# Editing a nanobody against a RelE/ParE family toxin

The target is a type II toxin-antitoxin system RelE/ParE family toxin from Nannocystis.

Target sequence: MSLPVRLSHFALADLSALYAFRDNLHPHGTHLRRLQLDLAIERLIRQIQEFPLAYPPWRANVRRIIHPRFFLAIFYTVPQDHIVVLGITDQRQDPRRLRFTAR

Starting nanobody, numbered sequentially along the chain: QVQLVESGGGLVQAGGSLRLSCAASGNINLFGTMGWYRQTPGSQRELVATIRIVLGGFAGNTNYVDSVKGRFTISGDNAKNTVYLQMSSLKPEDTAVYYCNLVDRPNVGGPSEDYWGQGTQVTVSS

Structure prediction before any mutation:
């Protein structure tokens, strides 16, 4: 059975900002681009669910998986057989988007 | 299997407010849409408002039918698997049975499963 996936309170805000950021980069064809982003996120989440501890530690118990072709990074932890998503970013966003201390 | 339970309907004077709630039992998949439709006798169900589900959370885009923009707000509480419709500046033409809907997709681009609530009556008196 795949591990359950939950988003932290702050990751929910990051997710909304991610879709808005990408829509502004490519204002034409936003429906297709949102579908491509959905698929990229799904692929990374499936990889995390299948191999939760295979991706490199980023800091402490936080791991990072990237999708280089989409500049997408997902930050997550694996407490007691759950997957908790802490952040979802486009690497082209303002670096201050990774504000664990501001959250 | 998901069950949807609506609440919050009732009778209200024109200009008043109501908040509808729809609680989903069970796990919501990573992708989908949850929202509200309404129906008057003799008409088809009309979309009112939706919110996208992304990674099992209510963090995606919202969408509204033009007739409710600026008056209704859809939101979600991930901890309770519950979607709310805050209805303000209610008009007699908003009188209808309001149905909660969930389109639940385990995979992007795959088949969906549709779930509907039993409906809750909203009546706006002049």
């Amino acid at each position: 059975m795949s591990l359950p996936v939950r988003l932290s309170h702050f990751a929910l805000a990051d997710l909304s900002a991610l879709y808005a950021f990408r829509d502004n980069l490519h204002p034409h064809g936003t429906h297709l681009r949102r579908l491509q982003l959905d698929l990229a996120i799904e692929r990374l989440i499936r990889q995390i669910q299948e191999f939760p501890l295979a991706y490199p530690p980023w800091r402490a118990n936080v791991r990072r998986i990237i999708h280089p072709r989409f500049f997408l990074a997902i930050f997550y932890t694996v407490p007691q057989d759950h997957i908790v998503v802490l952040g979802i970013t486009d690497q082209r966003q303002d670096p201050r988007r990774l504000r664990f201390t501001a959250r | 299997q998901v069950q949807l339970v609506e609440s919050g309907g009732g009778l209200v004077q024109a200009g008043g407010s109501l908040r509808l709630s729809c609680a989903a039992s069970g796990n919501i998949n990573l992708f989908g849409t949850m929202g509200w439709y309404r129906q008057t006798p003799g008409s088809q169900r009309e979309l009112v408002a939706t919110i996208r589900i992304v990674l099992g959370g209510f963090a995606g885009n919202t969408n509204y039918v033009d007739s409710v923009k600026g008056r209704f707000t859809i939101s979600g509480d991930n901890a309770k698997n519950t979607v709310y419709l805050q209805m303000s500046s209610l008009k007699p033409e908003d009188t209808a049975v309001y149905y909660c809907n969930l389109v639940d997709r385990p995979n992007v681009g795959g088949p969906s499963e549709d779930y509907w609530g039993q409906g809750t009556q909203v009546t706006v008196s002049s």

Every structure here is a computed model, and every binding outcome is a prediction drawn from those models, not a measurement.

## 1. Phe31 and Leu55

Does isoleucine in place of both the binder's Phe31 (CDR1) and Leu55 (CDR2) improve predicted binding? The starting nanobody has no reliable placement on the target, so neither old residue has known contacts.

No, predicted binding gets worse. The variant's placement is also uncertain, leaving no contacts to explain why.

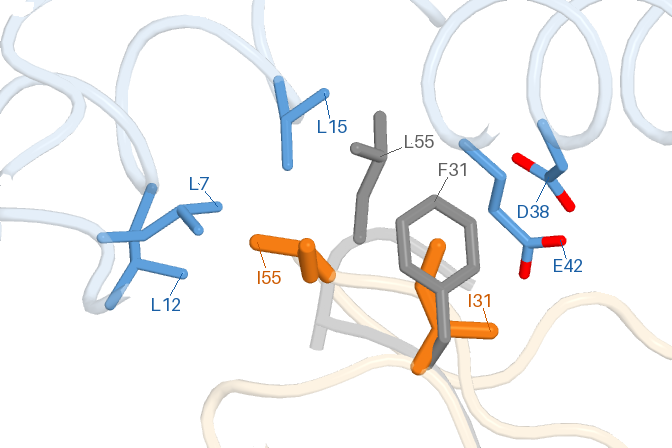
Isoleucines at 31 and 55 (orange) and the overlaid old binder's side chains (gray), with target Leu7, Leu12, Leu15, Asp38 and Glu42 (blue). The close-ups each come from a single predicted structure, whose polar contacts are dashed; only those that persist from model to model count as bonds in the text.

## 2. Phe31

Would serine in place of the binder's Phe31, whose partners are unknown, make predicted binding weaker or stronger?

Weaker, most likely. Losing a large hydrophobic ring may matter, but the model is too uncertain to say.

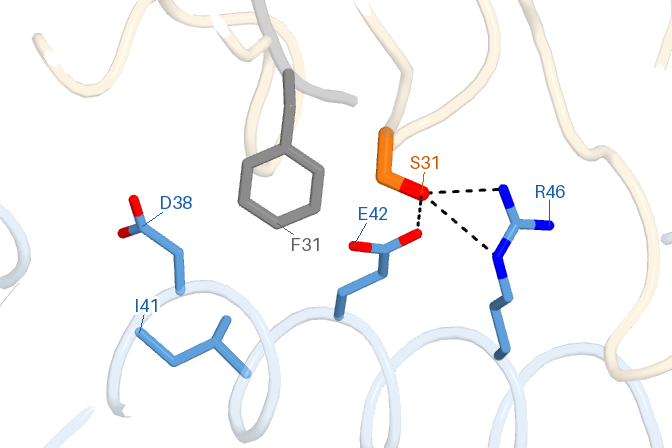
Serine in place of Phe31, with target Asp38, Ile41, Glu42 and Arg46.

## 3. Val54 and Gly57

Do proline in place of Val54 and asparagine in place of Gly57, both at unplaced CDR2 positions, leave predicted affinity intact?

No, predicted affinity drops. Both edits restrict the loop's backbone, though without a dependable complex the cause stays open.

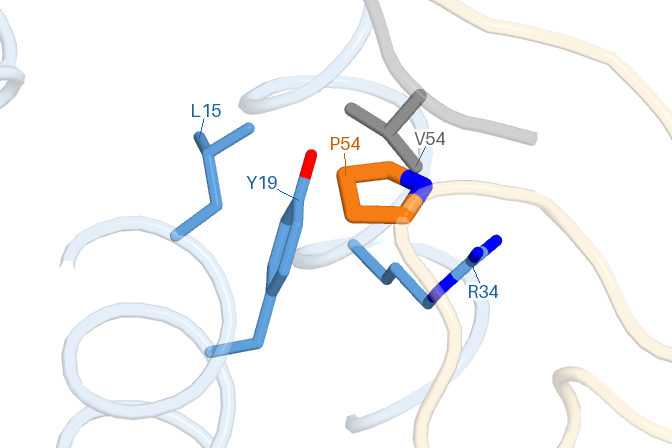
Proline in place of Val54, with target Leu15, Tyr19 and Arg34.

## 4. Leu30 and Val54

Consider phenylalanine in place of Leu30 in CDR1 and leucine in place of Val54, neither with established contacts. Do they raise, lower or preserve predicted binding?

They lower it. The added hydrophobic bulk does not settle the nanobody onto a site.

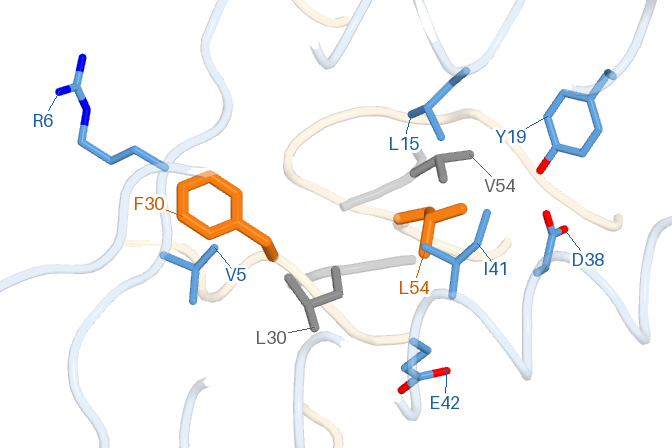
Phenylalanine at 30 and leucine at 54, with target Val5, Leu15, Tyr19 and Ile41.

## 5. Leu55

Take tryptophan in place of the binder's Leu55, whose neighbors are still unresolved. Would skipping this variant mean missing a better predicted binder?

No, predicted binding declines. The model cannot place this variant reliably either, so it offers no reason.

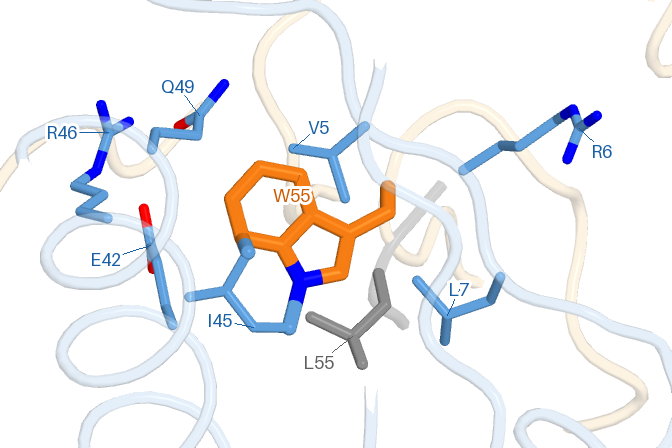
Tryptophan in place of Leu55, with target Leu7, Glu42, Ile45 and Arg46.

## 6. Val103 and Asn107

In CDR3, where contacts are equally unknown, would I regret ordering alanine in place of Val103 with isoleucine in place of Asn107?

Probably, since predicted binding gets worse. The docking remains ambiguous, and the two effects cannot be separated.

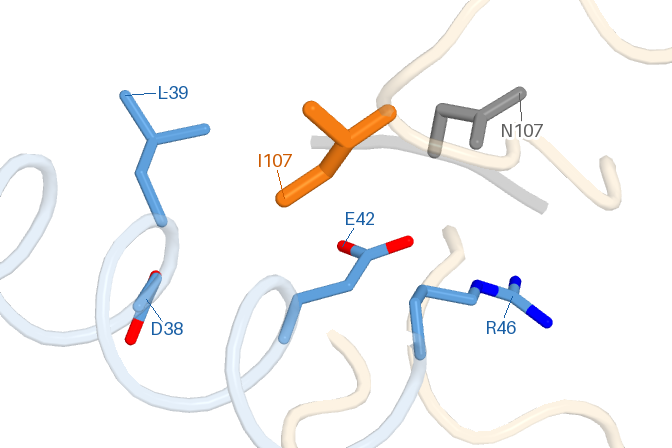
Isoleucine in place of Asn107, with target Asp38, Leu39, Glu42 and Arg46.

## 7. Phe31 and Leu55

Do tryptophan in place of Phe31 and alanine in place of Leu55, again with no known contacts to lose, improve predicted binding?

No, it is expected to worsen. One side chain grows as the other shrinks, and no trustworthy complex shows which matters.

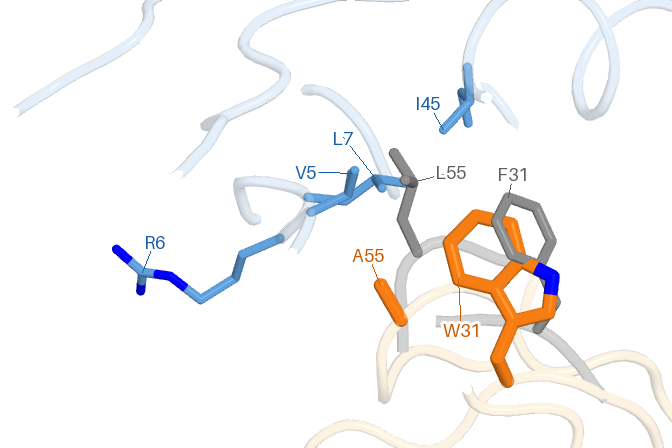
Tryptophan at 31 and alanine at 55, with the old binder overlaid and target Val5, Arg6, Leu7 and Ile45.

## 8. Phe31

Would asparagine in place of the binder's still unplaced Phe31 bind more weakly or more strongly in the model?

More weakly, most likely, and the placement stays doubtful. Serine and asparagine have now each fared worse alone, suggesting that small polar residues suit this position poorly. The starting sequence remains the best design so far.

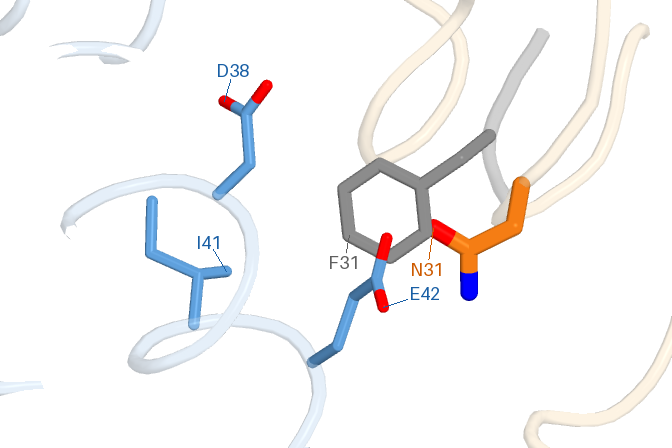
Asparagine in place of Phe31, with target Asp38, Ile41 and Glu42.

## 9. Gly57

Does tyrosine in place of CDR2's Gly57, which has no side chain and no assigned contacts, leave predicted affinity unchanged?

No, predicted affinity increases, and the model now places the nanobody with confidence. Tyr57 rests against the target's Leu7 and Leu12 and hydrogen-bonds to the backbone of Leu7, a strand residue. Tyrosine plausibly anchors the loop by doing two jobs: its ring covers hydrophobic surface while its hydroxyl satisfies a backbone polar group. This becomes the best design so far.

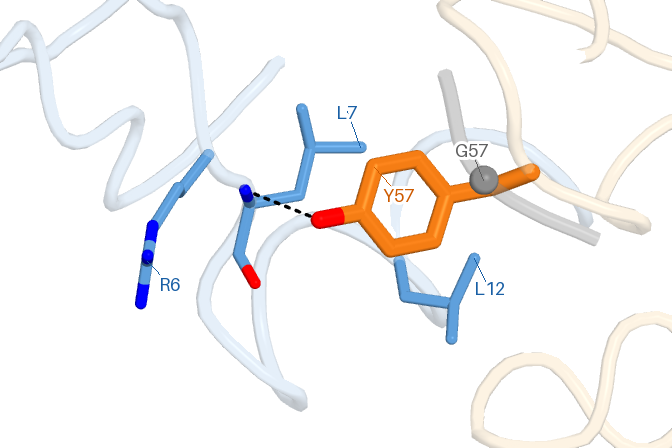
Tyrosine in place of Gly57, with target Arg6, Leu7 and Leu12.

## 10. Asn107

Consider arginine in place of the binder's Asn107, which only grazes the target's Glu42 and Arg46. Does it raise, lower or preserve predicted binding?

It roughly preserves it. Arg107 lies against the target's Arg46, bringing two positive charges together, so repulsion may cancel the added contact. The edit is not carried forward.

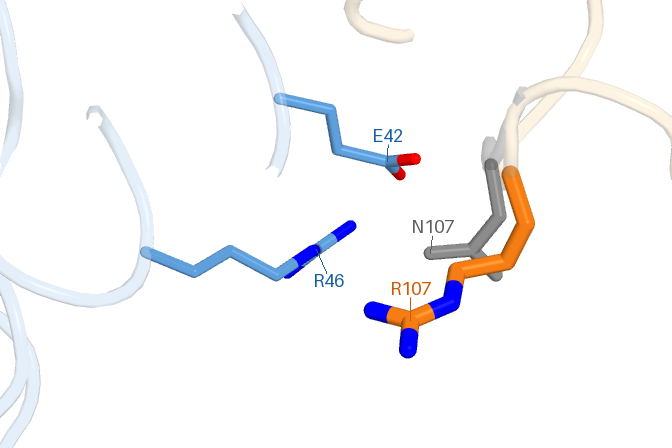
Arginine in place of Asn107, with target Glu42 and Arg46.

## 11. Phe31 and Leu55

Would passing over leucine in place of Phe31 with tyrosine in place of Leu55 mean missing a better predicted binder? Phe31 sits against the target's Asp38 and Glu42, while Leu55 nestles among its Leu7, Ile41 and Ile45.

No, predicted binding declines sharply, and the well-defined placement disappears. Tyrosine may be too bulky for that aliphatic patch, or leucine may cover too little of the target helix. Either edit could be responsible.

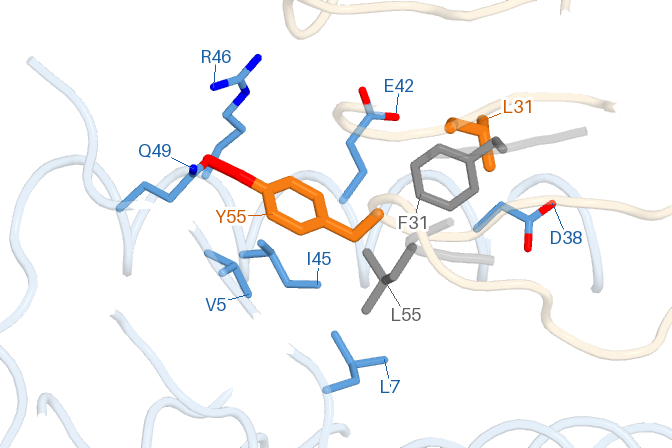
Leucine at 31 and tyrosine at 55, with target Leu7, Asp38, Glu42 and Ile45.

## 12. Phe31 and Val108

Would I regret ordering tryptophan in place of Phe31 with proline in place of Val108? Phe31 touches the target's Asp38 and Glu42. Val108, in CDR3, touches its Leu35, Asp38, Leu39 and Glu42, and makes a backbone hydrogen bond to Glu42.

No, predicted binding improves. Trp31 keeps both contacts and also reaches the target's Ile41. Pro108 stays against Asp38, Leu39 and Glu42 but gives up Leu35 and the hydrogen bond, as proline has no backbone NH to donate.

The broader ring and a stiffer CDR3 could each outweigh those losses. Tryptophan also appeared in the weaker variant 7, but alongside Ala55 and without Tyr57, so neither variant isolates it. Both edits join the best design so far.

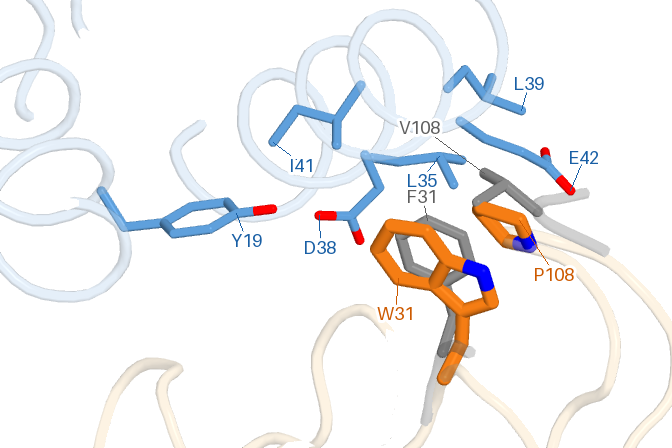
Tryptophan at 31 and proline at 108, with target Leu35, Asp38, Leu39, Ile41 and Glu42.

## 13. Val54 and Leu55

Do leucine in place of Val54 and valine in place of Leu55 improve predicted binding? Val54 leans on the target's Leu15 and Tyr19, and Leu55 on its Leu7, Ile41 and Ile45.

No, predicted binding worsens, and the nanobody shifts. Leu54 meets the target's Asp38 instead, while Val55 keeps Leu7 and Ile45 but trades Ile41 for Val5. The binder's Trp31 slides from Asp38 and Ile41 toward Ile45, and its Ala59 leaves Leu15. New contacts from binder Leu30 to target Val5 and binder Arg52 to target Leu35 apparently do not compensate. The swap preserves overall hydrophobicity, so shape probably matters here.

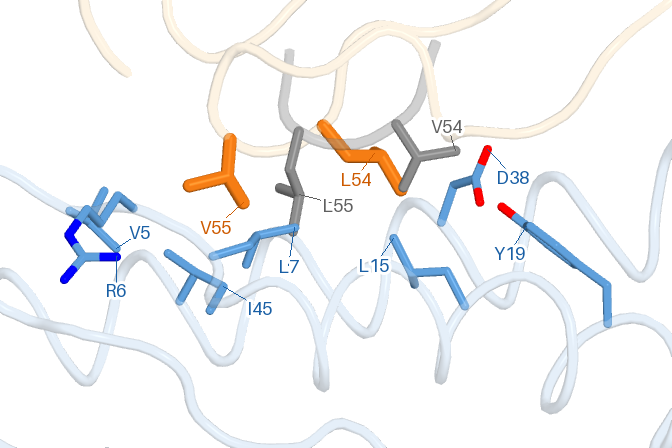
Leucine at 54 and valine at 55, with target Val5, Leu7, Leu15, Tyr19, Asp38 and Ile45.

## 14. Ala59 and Pro108

Would valine in place of Ala59 with serine in place of Pro108 make predicted binding weaker or stronger? Ala59, in CDR2, touches the target's Leu15 and hydrogen-bonds through its backbone to Ser16. Pro108 covers the target's Asp38, Leu39 and Glu42.

Probably neither, as the predictions are about equal. Val59 keeps Leu15 but loses the bonds to Ser16. Ser108 keeps Asp38, lets go of Leu39, and hydrogen-bonds to Glu42 through both backbone and side chain. Elsewhere, the binder's Trp31 bonds to Glu42, its Arg52 meets Tyr19, and its Asn61 bonds to the backbone of Ser16. Gains and losses seem to balance, and neither edit is kept.

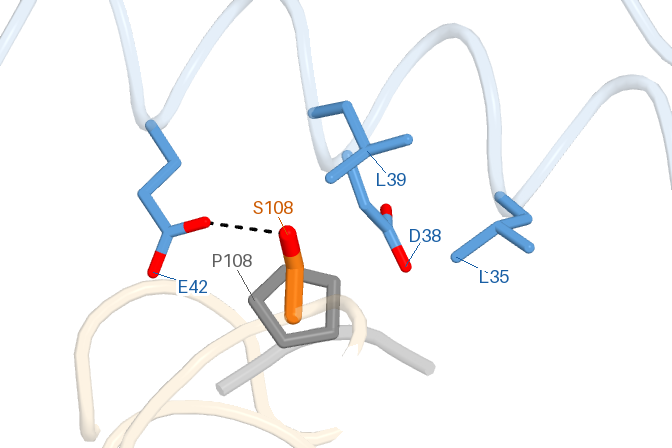
Serine in place of Pro108, with target Leu35, Asp38, Leu39 and Glu42.

## 15. Arg52 and Tyr57

Do lysine in place of Arg52 and aspartate in place of Tyr57 leave predicted affinity intact? Arg52, in CDR2, forms a salt bridge with the target's Asp38, and Tyr57 holds its Leu7 and Leu12.

No, predicted affinity falls steeply, and the model no longer settles on a placement. Lysine retains the positive charge, whereas aspartate puts a short, charged group where a ring covered leucines. Given variant 9, losing tyrosine is the likelier cause, though this pair cannot prove it.

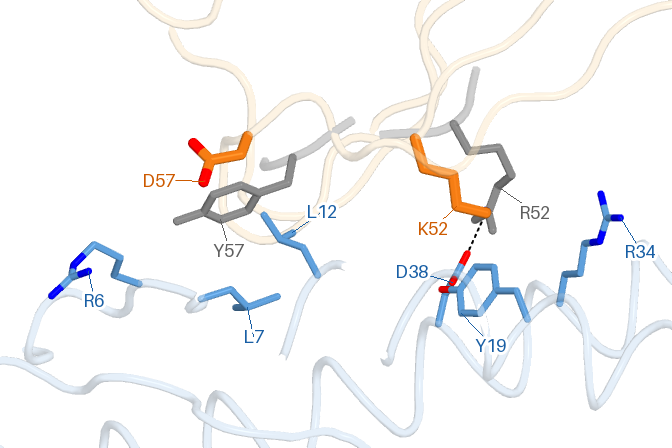
Lysine at 52 and aspartate at 57, with target Leu7, Leu12, Tyr19 and Asp38.

## 16. Trp31 and Tyr57

Consider tyrosine in place of Trp31 and tryptophan in place of Tyr57. Trp31 spans the target's Asp38, Ile41 and Glu42, and Tyr57 touches its Leu7 and Leu12 while bonding to the Leu7 backbone. Does the exchange raise, lower or preserve predicted binding?

It lowers it greatly, and the complex becomes uncertain. These aromatics do not appear interchangeable: tryptophan at 57 lacks the hydroxyl, and tyrosine at 31 offers less surface. Either change could account for the loss.

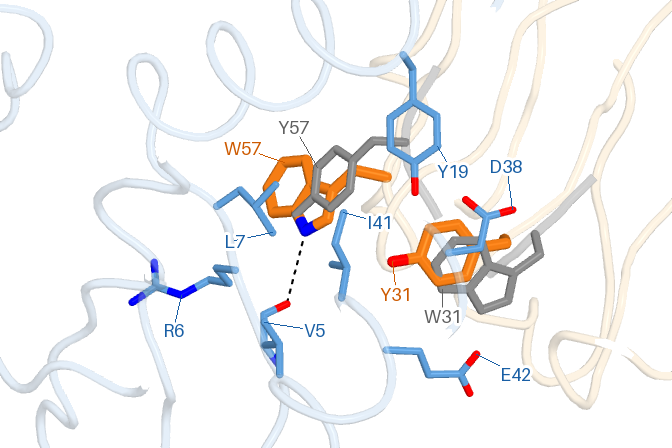
Tyrosine at 31 and tryptophan at 57, with target Leu7, Asp38, Ile41 and Glu42.

## 17. Arg52 and Val54

Would leaving out tyrosine in place of Arg52 with glutamine in place of Val54 mean missing a better predicted binder? Arg52 pairs with the target's Asp38, and Val54 sits on its Leu15 and Tyr19.

No, predicted binding is far worse, with no dependable placement. Tyrosine cannot form the salt bridge, and glutamine brings a polar amide to a hydrophobic contact. Both are plausible causes.

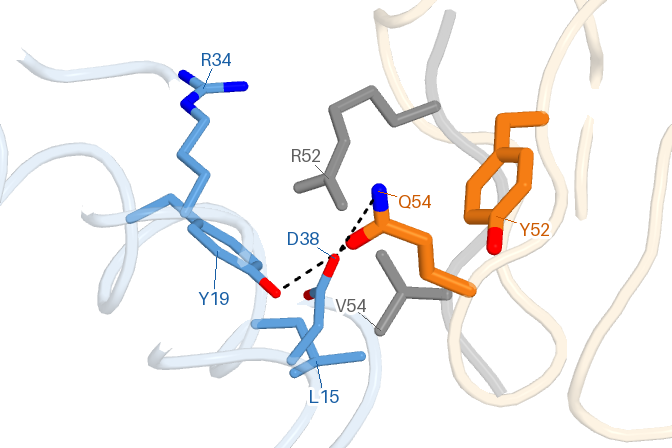
Tyrosine at 52 and glutamine at 54, with target Leu15, Tyr19, Arg34 and Asp38.

## 18. Arg52 and Asn107

Would I regret ordering lysine in place of Arg52 with arginine in place of Asn107? Arg52 has its salt bridge to the target's Asp38, and in the best design so far Asn107 hydrogen-bonds to the target's Glu42.

No, predicted binding improves, and both edits are kept. Lys52 maintains the salt bridge and also lies against the target's Tyr19. Arg107 rests on Glu42 and forms a salt bridge with it, although the target's Arg46 is still close.

That charge pair was absent when arginine proved neutral in variant 10, before the edits at 31 and 108, so context may matter. The gain could come from either edit or both. Lysine's presence here also points toward Asp57 as the problem in variant 15.

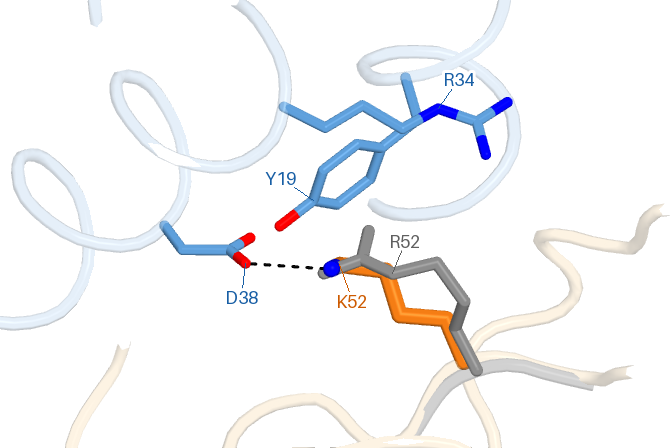
Lysine in place of Arg52, with target Tyr19, Arg34 and Asp38.

## The best design

Variant 18 is the best overall, carrying Trp31, Lys52, Tyr57, Arg107 and Pro108. It has a confidently modeled interface and is predicted to bind far better than the starting nanobody.

Final sequence: QVQLVESGGGLVQAGGSLRLSCAASGNINLWGTMGWYRQTPGSQRELVATIKIVLGYFAGNTNYVDSVKGRFTISGDNAKNTVYLQMSSLKPEDTAVYYCNLVDRPRPGGPSEDYWGQGTQVTVSS

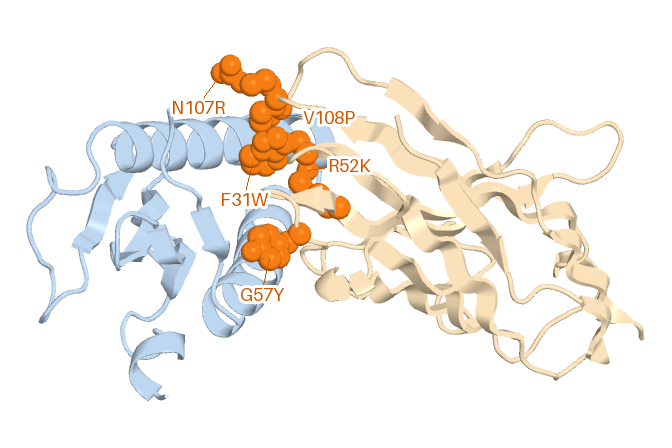
The whole final complex, with the target pale blue, the binder pale orange and the side chains that differ from the start as orange spheres.

## What this target wants from a binder

The predictions favor a CDR2 fitted closely to the target's hydrophobic surface. Tyrosine at binder position 57 has the clearest support, as the only single edit that improves predicted binding. It covers the target's Leu7 and Leu12 and bonds to the strand backbone. Beside it, the models favor compact Val54 on the target's Leu15 and Tyr19, and Leu55 among its Leu7, Ile41 and Ile45. Binder Ala59 adds contact with Leu15 and a backbone bond to Ser16, while framework Asn61 rests on Tyr19.

Along the target helix bearing Asp38 and Glu42, the predictions favor broad packing flanked by positive charges. Binder Trp31 covers Asp38, Ile41 and Glu42, and Pro108 covers Asp38, Leu39 and Glu42. Lys52 pairs with Asp38, and Arg107 with Glu42. These four edits arrived in pairs, so their individual worth is less certain, and positions 59 and 108 tolerate valine and serine together.

The predictions disfavor small polar residues at 31. On evidence mostly from paired edits, they also disfavor replacing Tyr57, reshaping 54 or 55, and removing the positive charge at 52. A positive side chain near the target's Arg46 seems to offer little unless it also reaches Glu42.